The target is PRTRC system protein C from Cyanobacteriota, possibly a single domain of it: MTSKKKVLISFEGQQHPVDEEIANDDNELRKLLTTYYPDCANADIIRKPGELITVAKRNGSKGVK

The starting binder is a 120-residue nanobody (VHH): EVQLVESGGGVVQPGGSLRLSCAASGFTMSIVMMYWYRQAAGIERELIASIDEDGNPRYVDSVKGRFTISRDNSENTMYLQMNSLRAEDTGLYYCAAGVVPPSGFGSLYWGQGTLVTVSS

Modelled complex:
Amino acid sequence: MTSKKKVLISFEGQQHPVDEEIANDDNELRKLLTTYYPDCANADIIRKPGELITVAKRNGSKGVK
Amino acid sequence: EVQLVESGGGVVQPGGSLRLSCAASGFTMSIVMMYWYRQAAGIERELIASIDEDGNPRYVDSVKGRFTISRDNSENTMYLQMNSLRAEDTGLYYCAAGVVPPSGFGSLYWGQGTLVTVSS
Repeated sequence: MTSKKKVLISFEGQQHPVDEEIANDDNELRKLLTTYYPDCANADIIRKPGELITVAKRNGSKGVK
Repeated sequence: EVQLVESGGGVVQPGGSLRLSCAASGFTMSIVMMYWYRQAAGIERELIASIDEDGNPRYVDSVKGRFTISRDNSENTMYLQMNSLRAEDTGLYYCAAGVVPPSGFGSLYWGQGTLVTVSS
């Protein structure tokens, strides 16, 4: 069995362990969060060196195409 | 029922040592990520150490070389050995369990915290 590494992400002031493979893929992470929080369909994923991956909802979370 | 109970906090002089314990019930500690956090007054709770399912520890730079995380699977208990304590180590220390379901989106389960005060 291949052990999946977990990383912490930050969302709305809370930290959540997530499989690293999902956390490192913007599409997969957004899809996962949208399952739990529909307003995350177009959320910003903020990646800064040395900091947790942070997910921030956008104002007006309607679909933008 | 998942429970985490911290113990071992107290008042200690600078340069002293304390060992914190985190006893788990309702789950097997060795199958999840376990964490130590601390919270000083006026500051957000911060991760200071973690230990993975294989027993590999990780530390933030501010505690590296002074703190040691360990786990005793037979007791279902995690420890934090804190040496060379400084005033800035004062705070409420929490253990946390990182439970990640098959979906891949996890949650942290928290203990109540144990207070560590470093003062002369």

The site spans the target's strands, at K6, L8 and Q15 through D19, and a helical patch containing L32, L33 and Y36. The nanobody's CDR3 reaches both. Its G104 and G106 form backbone hydrogen bonds with target D19 and P17, while F105, between them, rests against target H16, L32, L33, Y36 and Y37. Binder V100 and L108 lie against the strands, as do M33 and Y35 of CDR1 and the nanobody's own framework Y37 and L47.

Every structure and binding effect here is computed rather than measured. Numbering runs sequentially along each chain, without an antibody scheme. Each mutant is made from, and compared with, the incumbent, meaning the best design so far.

## Mutant 1: L108→Y

L108→Y in CDR3 lowers computed binding. The leucine nestles against target L8, Q15 and P17, whereas the tyrosine version cannot be placed reliably on the target. A long, rigid ring with a polar tip may fit poorly here, though there are no trustworthy new contacts to confirm that. The starting design remains the incumbent.

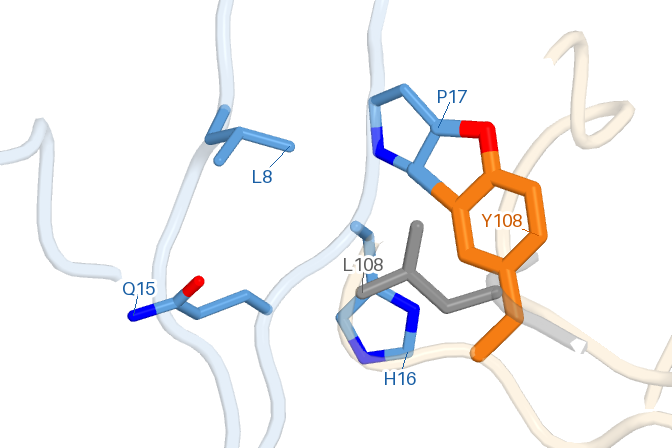
L108→Y is shown with the old side chain in gray, the new one in orange and target L8, Q15, H16 and P17 in blue. These views use one predicted model apiece and draw its polar contacts as dashes; only those that persist from model to model count as bonds in the text.

## Mutant 2: V32→D

With V32→D in CDR1, predicted affinity increases. The valine has no consistent partner, but the aspartate lies against target K6, and binder D54 gains a hydrogen bond to target S3. A negative charge near the lysine plausibly helps, although the modelled contact is packing and not a salt bridge. This mutant becomes the incumbent.

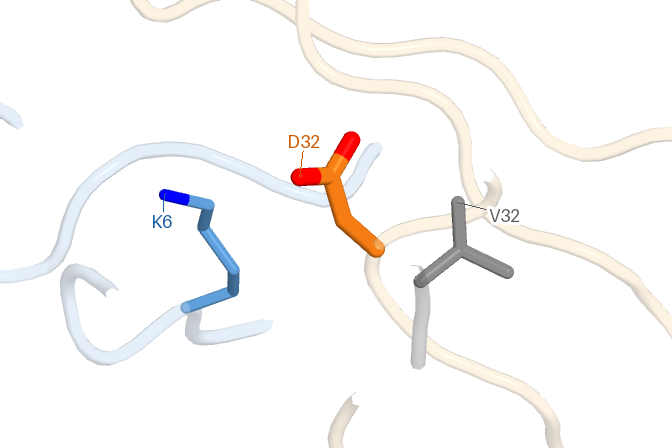
V32→D is shown beside target K6.

## Mutant 3: P101→E

P101→E in CDR3 outperforms the incumbent in silico by a wide margin. Proline only grazes target Y36; glutamate both lies against that tyrosine and hydrogen-bonds to it. Its longer reach is a likely reason, and removing proline may also relax the loop. The gain comes despite binder D54 losing its bond to target S3 and binder F105 losing a contact with target V18. E101 is carried forward.

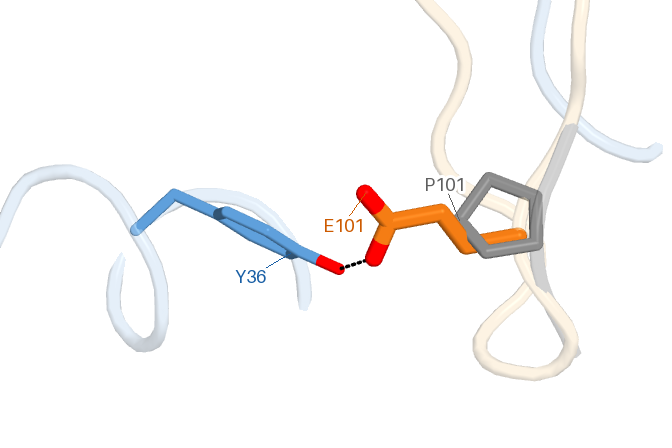
P101→E is drawn with target Y36.

## Mutant 4: L108→E

Computed binding drops sharply with L108→E. Leucine's contacts with target L8, Q15 and P17 give way to a complex with no dependable arrangement. A carboxylate pressed against leucine and proline would shed water without finding a countercharge, which may explain why it fares worse than tyrosine. L108 stays.

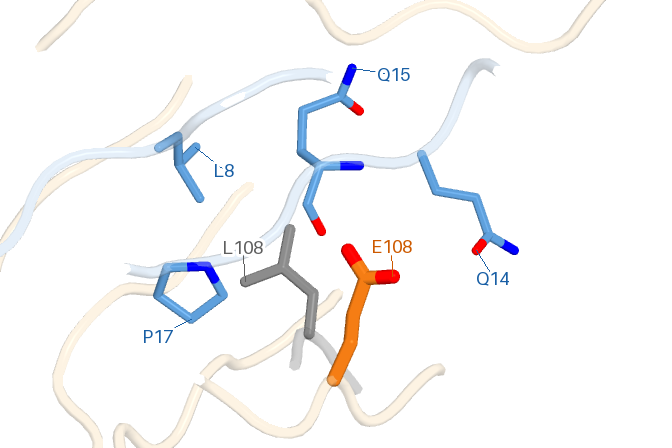
L108→E appears among target L8, Q14, Q15 and P17.

## Mutant 5: E53→D

E53→D in CDR2 leaves predicted affinity about where it was. Glutamate just brushes target S3, and aspartate, one methylene shorter, makes no lasting contact. So marginal a touch apparently contributes little, and the incumbent keeps E53.

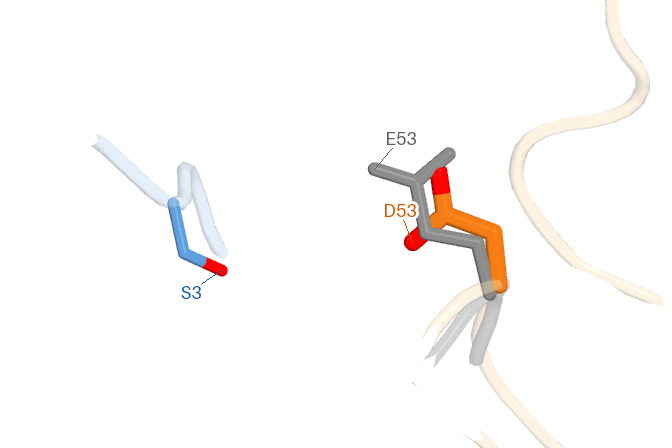
E53→D is shown near target S3.

## Mutant 6: E101→G

The calculation disfavors E101→G. Without a side chain, this CDR3 position loses both its hydrogen bond and its packing with target Y36. That suggests the benefit of glutamate goes beyond simply removing proline, although glycine's flexibility could carry its own cost. E101 is retained.

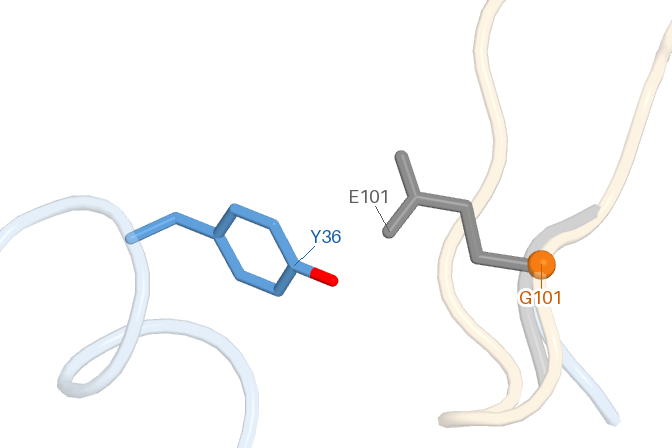
E101→G is seen next to target Y36.

## Mutant 7: R58→T

R58→T in CDR2 makes no appreciable difference to computed binding. Arginine puts a positive charge close to target K5, while threonine is neutral and has no regular target contact. Relieving repulsion might be expected to help, but these flexible side chains may already be well screened by water. The change is not kept.

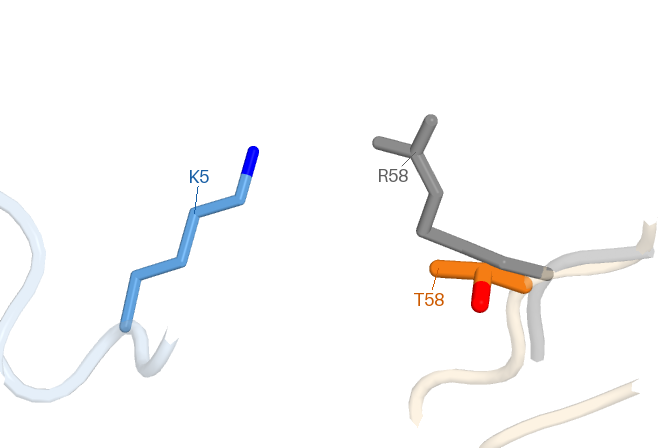
R58→T is drawn alongside target K5.

## Mutant 8: E101→M

E101→M performs about as well as the incumbent in silico. Methionine preserves the packing against target Y36 but gives up the hydrogen bond. Taken with proline and glycine, this suggests that what matters is a side chain long enough to lie against the ring, with charge being optional. The incumbent still carries E101.

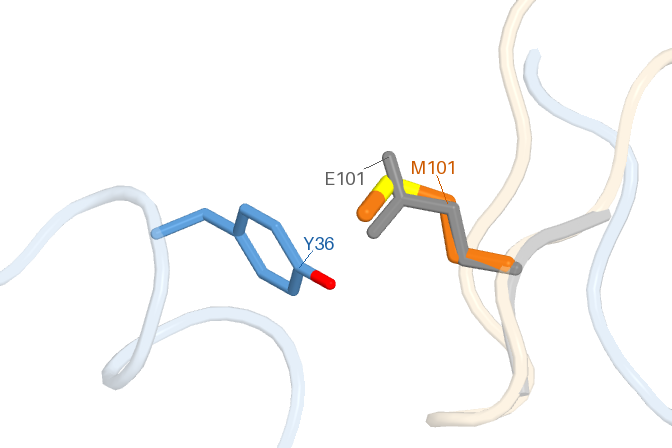
E101→M is pictured with target Y36.

## Mutant 9: S107→F

Computed binding goes up with S107→F in CDR3. Serine merely skims target H16 and P17, whereas phenylalanine settles against H16 and Y36, and the neighboring binder F105 regains its contact with target V18. The ring spans a strand residue and a helix residue, probably burying aromatic surface that serine cannot cover. This mutant is the new incumbent.

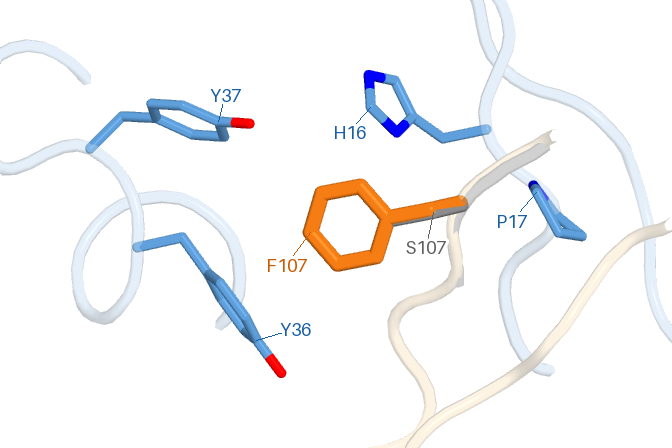
S107→F is shown with target H16, P17, Y36 and Y37.

## Mutant 10: F107→P

F107→P is strongly disfavored by the calculation. It removes the ring that touches target H16 and Y36, and no convincing binding mode emerges. Since the complex forms in the models with serine here, losing the ring is unlikely to be the whole explanation. Proline probably also distorts the backbone next to the hydrogen bonds of binder G106. F107 stays.

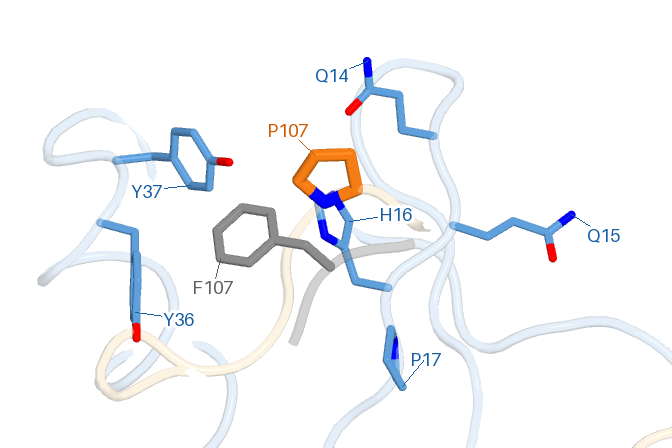
The F107→P mutant is laid onto the earlier design's pose, with target Q14, Q15, H16, P17, Y36 and Y37.

## Mutant 11: R58→N

Predicted affinity holds roughly level with R58→N. Asparagine removes the like charge near target K5 and finds no stable partner of its own. Two neutral replacements now agree, implying that this repulsion costs little. R58 remains in place.

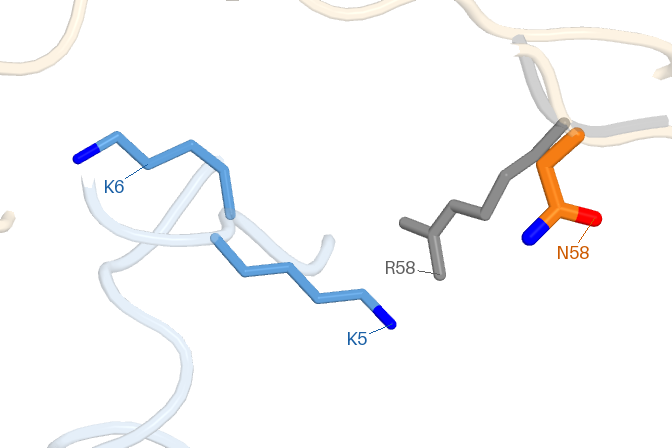
R58→N appears near target K5 and K6.

## Mutant 12: D54→N

D54→N in CDR2 is essentially neutral in the calculation. In the current incumbent the aspartate again hydrogen-bonds to target S3, while asparagine makes only glancing contact. This bond comes and goes between designs and seems to be dispensable. The incumbent is unchanged.

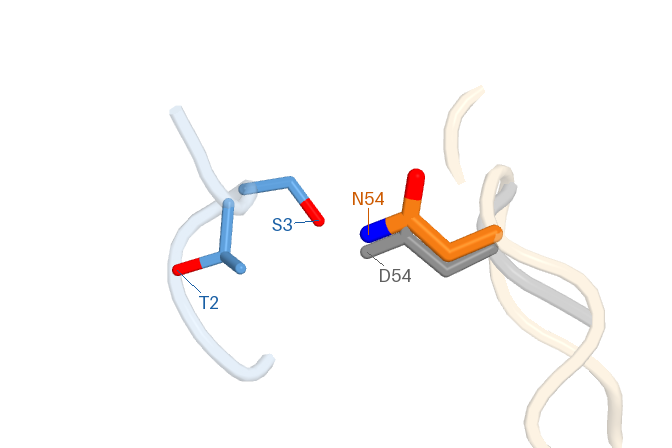
D54→N is drawn beside target T2 and S3.

## Mutant 13: V100→D

Predicted affinity decreases steeply with V100→D in CDR3. Valine sits against target K6 and P17. Aspartate keeps the K6 contact and adds a salt bridge to it, but loses P17 and brings its charge close to target D19. Binder D32 also loses touch with K6. The lost packing and the repulsion appear to outweigh the new ion pair, so the same acid that helps at binder position 32 is a liability here. V100 is retained.

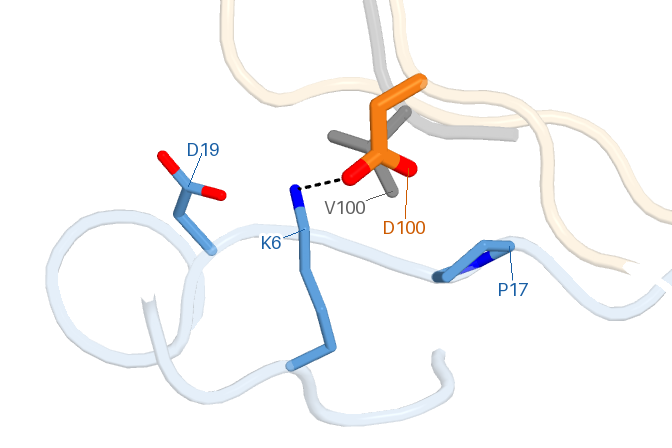
V100→D is shown among target K6, P17 and D19.

## Mutant 14: G104→I

G104→I in CDR3 badly underperforms in silico. The glycine pairs its backbone with that of target D19; with isoleucine, the nanobody's placement becomes uncertain. Such close main-chain contact may leave no room for a branched side chain, or the loop may need backbone angles that only glycine adopts easily. The change is dropped.

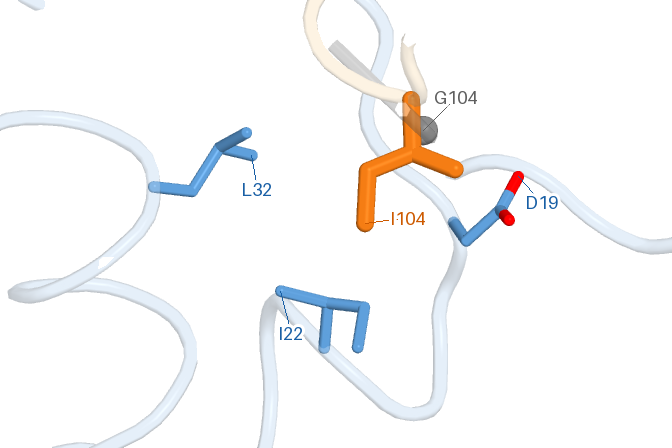
G104→I is seen with target D19, I22 and L32.

## Mutant 15: G104→E

G104→E sends computed binding far down. Again a complex with a backbone bond to target D19 is replaced by one that cannot be modelled with confidence. Repulsion from D19 could contribute, but uncharged isoleucine suffers too, so the simpler inference is a need for glycine's size or conformational freedom. G104 stays.

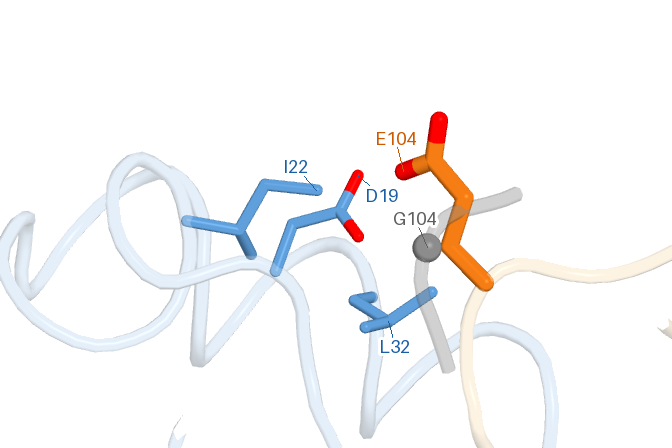
G104→E is pictured near target D19, I22 and L32.

## Mutant 16: G106→S

The calculation heavily disfavors G106→S in CDR3. This glycine's backbone hydrogen-bonds to target H16 and to the main chain of P17, and the serine mutant has no well-defined position on the target. That so small an addition costs so much suggests a tight fit or a glycine-specific backbone shape. The incumbent keeps G106.

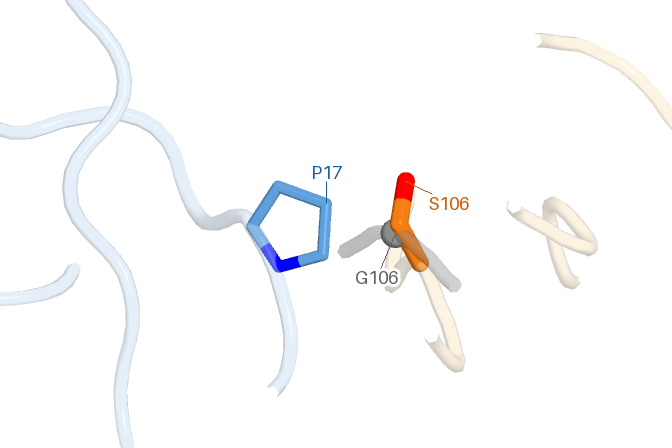
G106→S is drawn next to target P17.

## Mutant 17: E53→L

Computed binding hardly moves with E53→L. In this incumbent the CDR2 glutamate rests against target S3, a contact that leucine does not maintain. As with aspartate, giving it up has little effect, and the charge seems unimportant too. The change is not adopted.

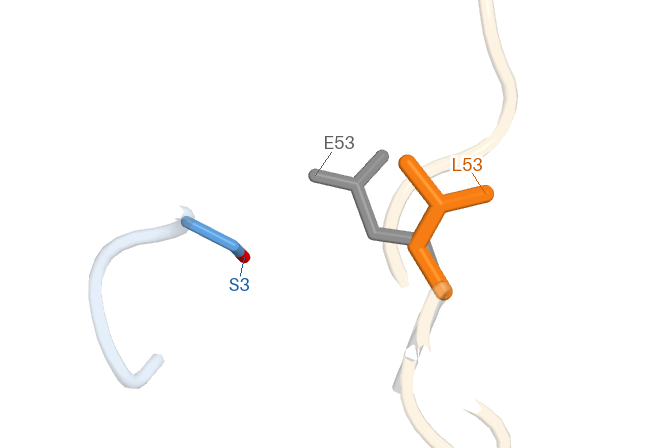
E53→L appears beside target S3.

## Mutant 18: L108→I

L108→I roughly matches the incumbent in predicted affinity. Isoleucine keeps the contacts with target L8 and P17 but not the one with Q15. Set beside tyrosine and glutamate, this points to a medium-sized aliphatic side chain on those two nonpolar residues as the requirement. L108 is retained.

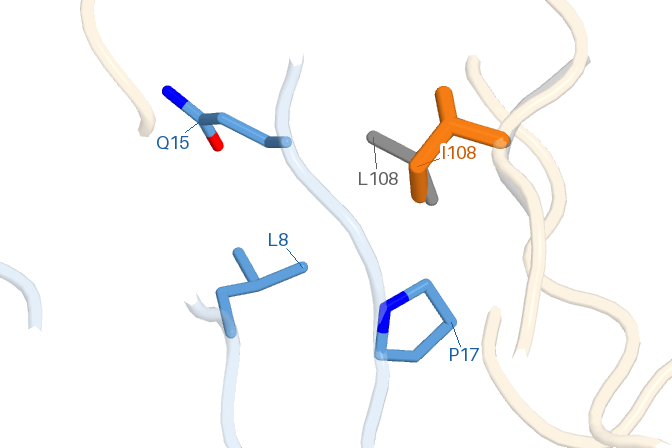
L108→I is shown with target L8, Q15 and P17.

## The best design and what the target wants

The best design overall is V32→D + P101→E + S107→F, which far outperforms the start in silico and has a confidently modelled interface: EVQLVESGGGVVQPGGSLRLSCAASGFTMSIDMMYWYRQAAGIERELIASIDEDGNPRYVDSVKGRFTISRDNSENTMYLQMNSLRAEDTGLYYCAAGVVEPSGFGFLYWGQGTLVTVSS

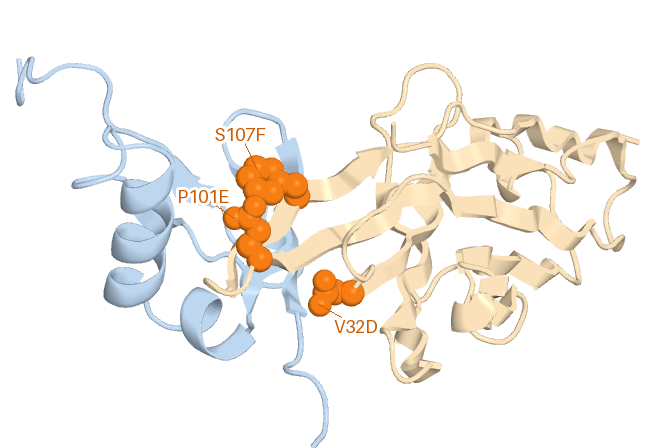
The whole final complex is shown with the target in pale blue, the binder in pale orange and the side chains that differ from the start as orange spheres.

The predictions favor a binder whose CDR3 pairs its backbone with the target's H16 to D19 stretch while covering the helix around Y36. That means glycines at binder positions 104 and 106, flanking F105, whose contacts are extensive although it is never varied. Around target Y36, they favor an aromatic ring at binder 107 and a long side chain, glutamate or methionine, at 101. On the strands, they favor valine at binder 100, leucine or isoleucine at 108, and aspartate at 32 beside target K6.

The changes to avoid, by these predictions, are side chains at binder 104 or 106, proline at 107, proline or glycine at 101, tyrosine at 108, and acids at 100 or 108, even where a salt bridge is available. CDR2 positions 53, 54 and 58 tolerate the replacements tried, but none of those raises computed binding.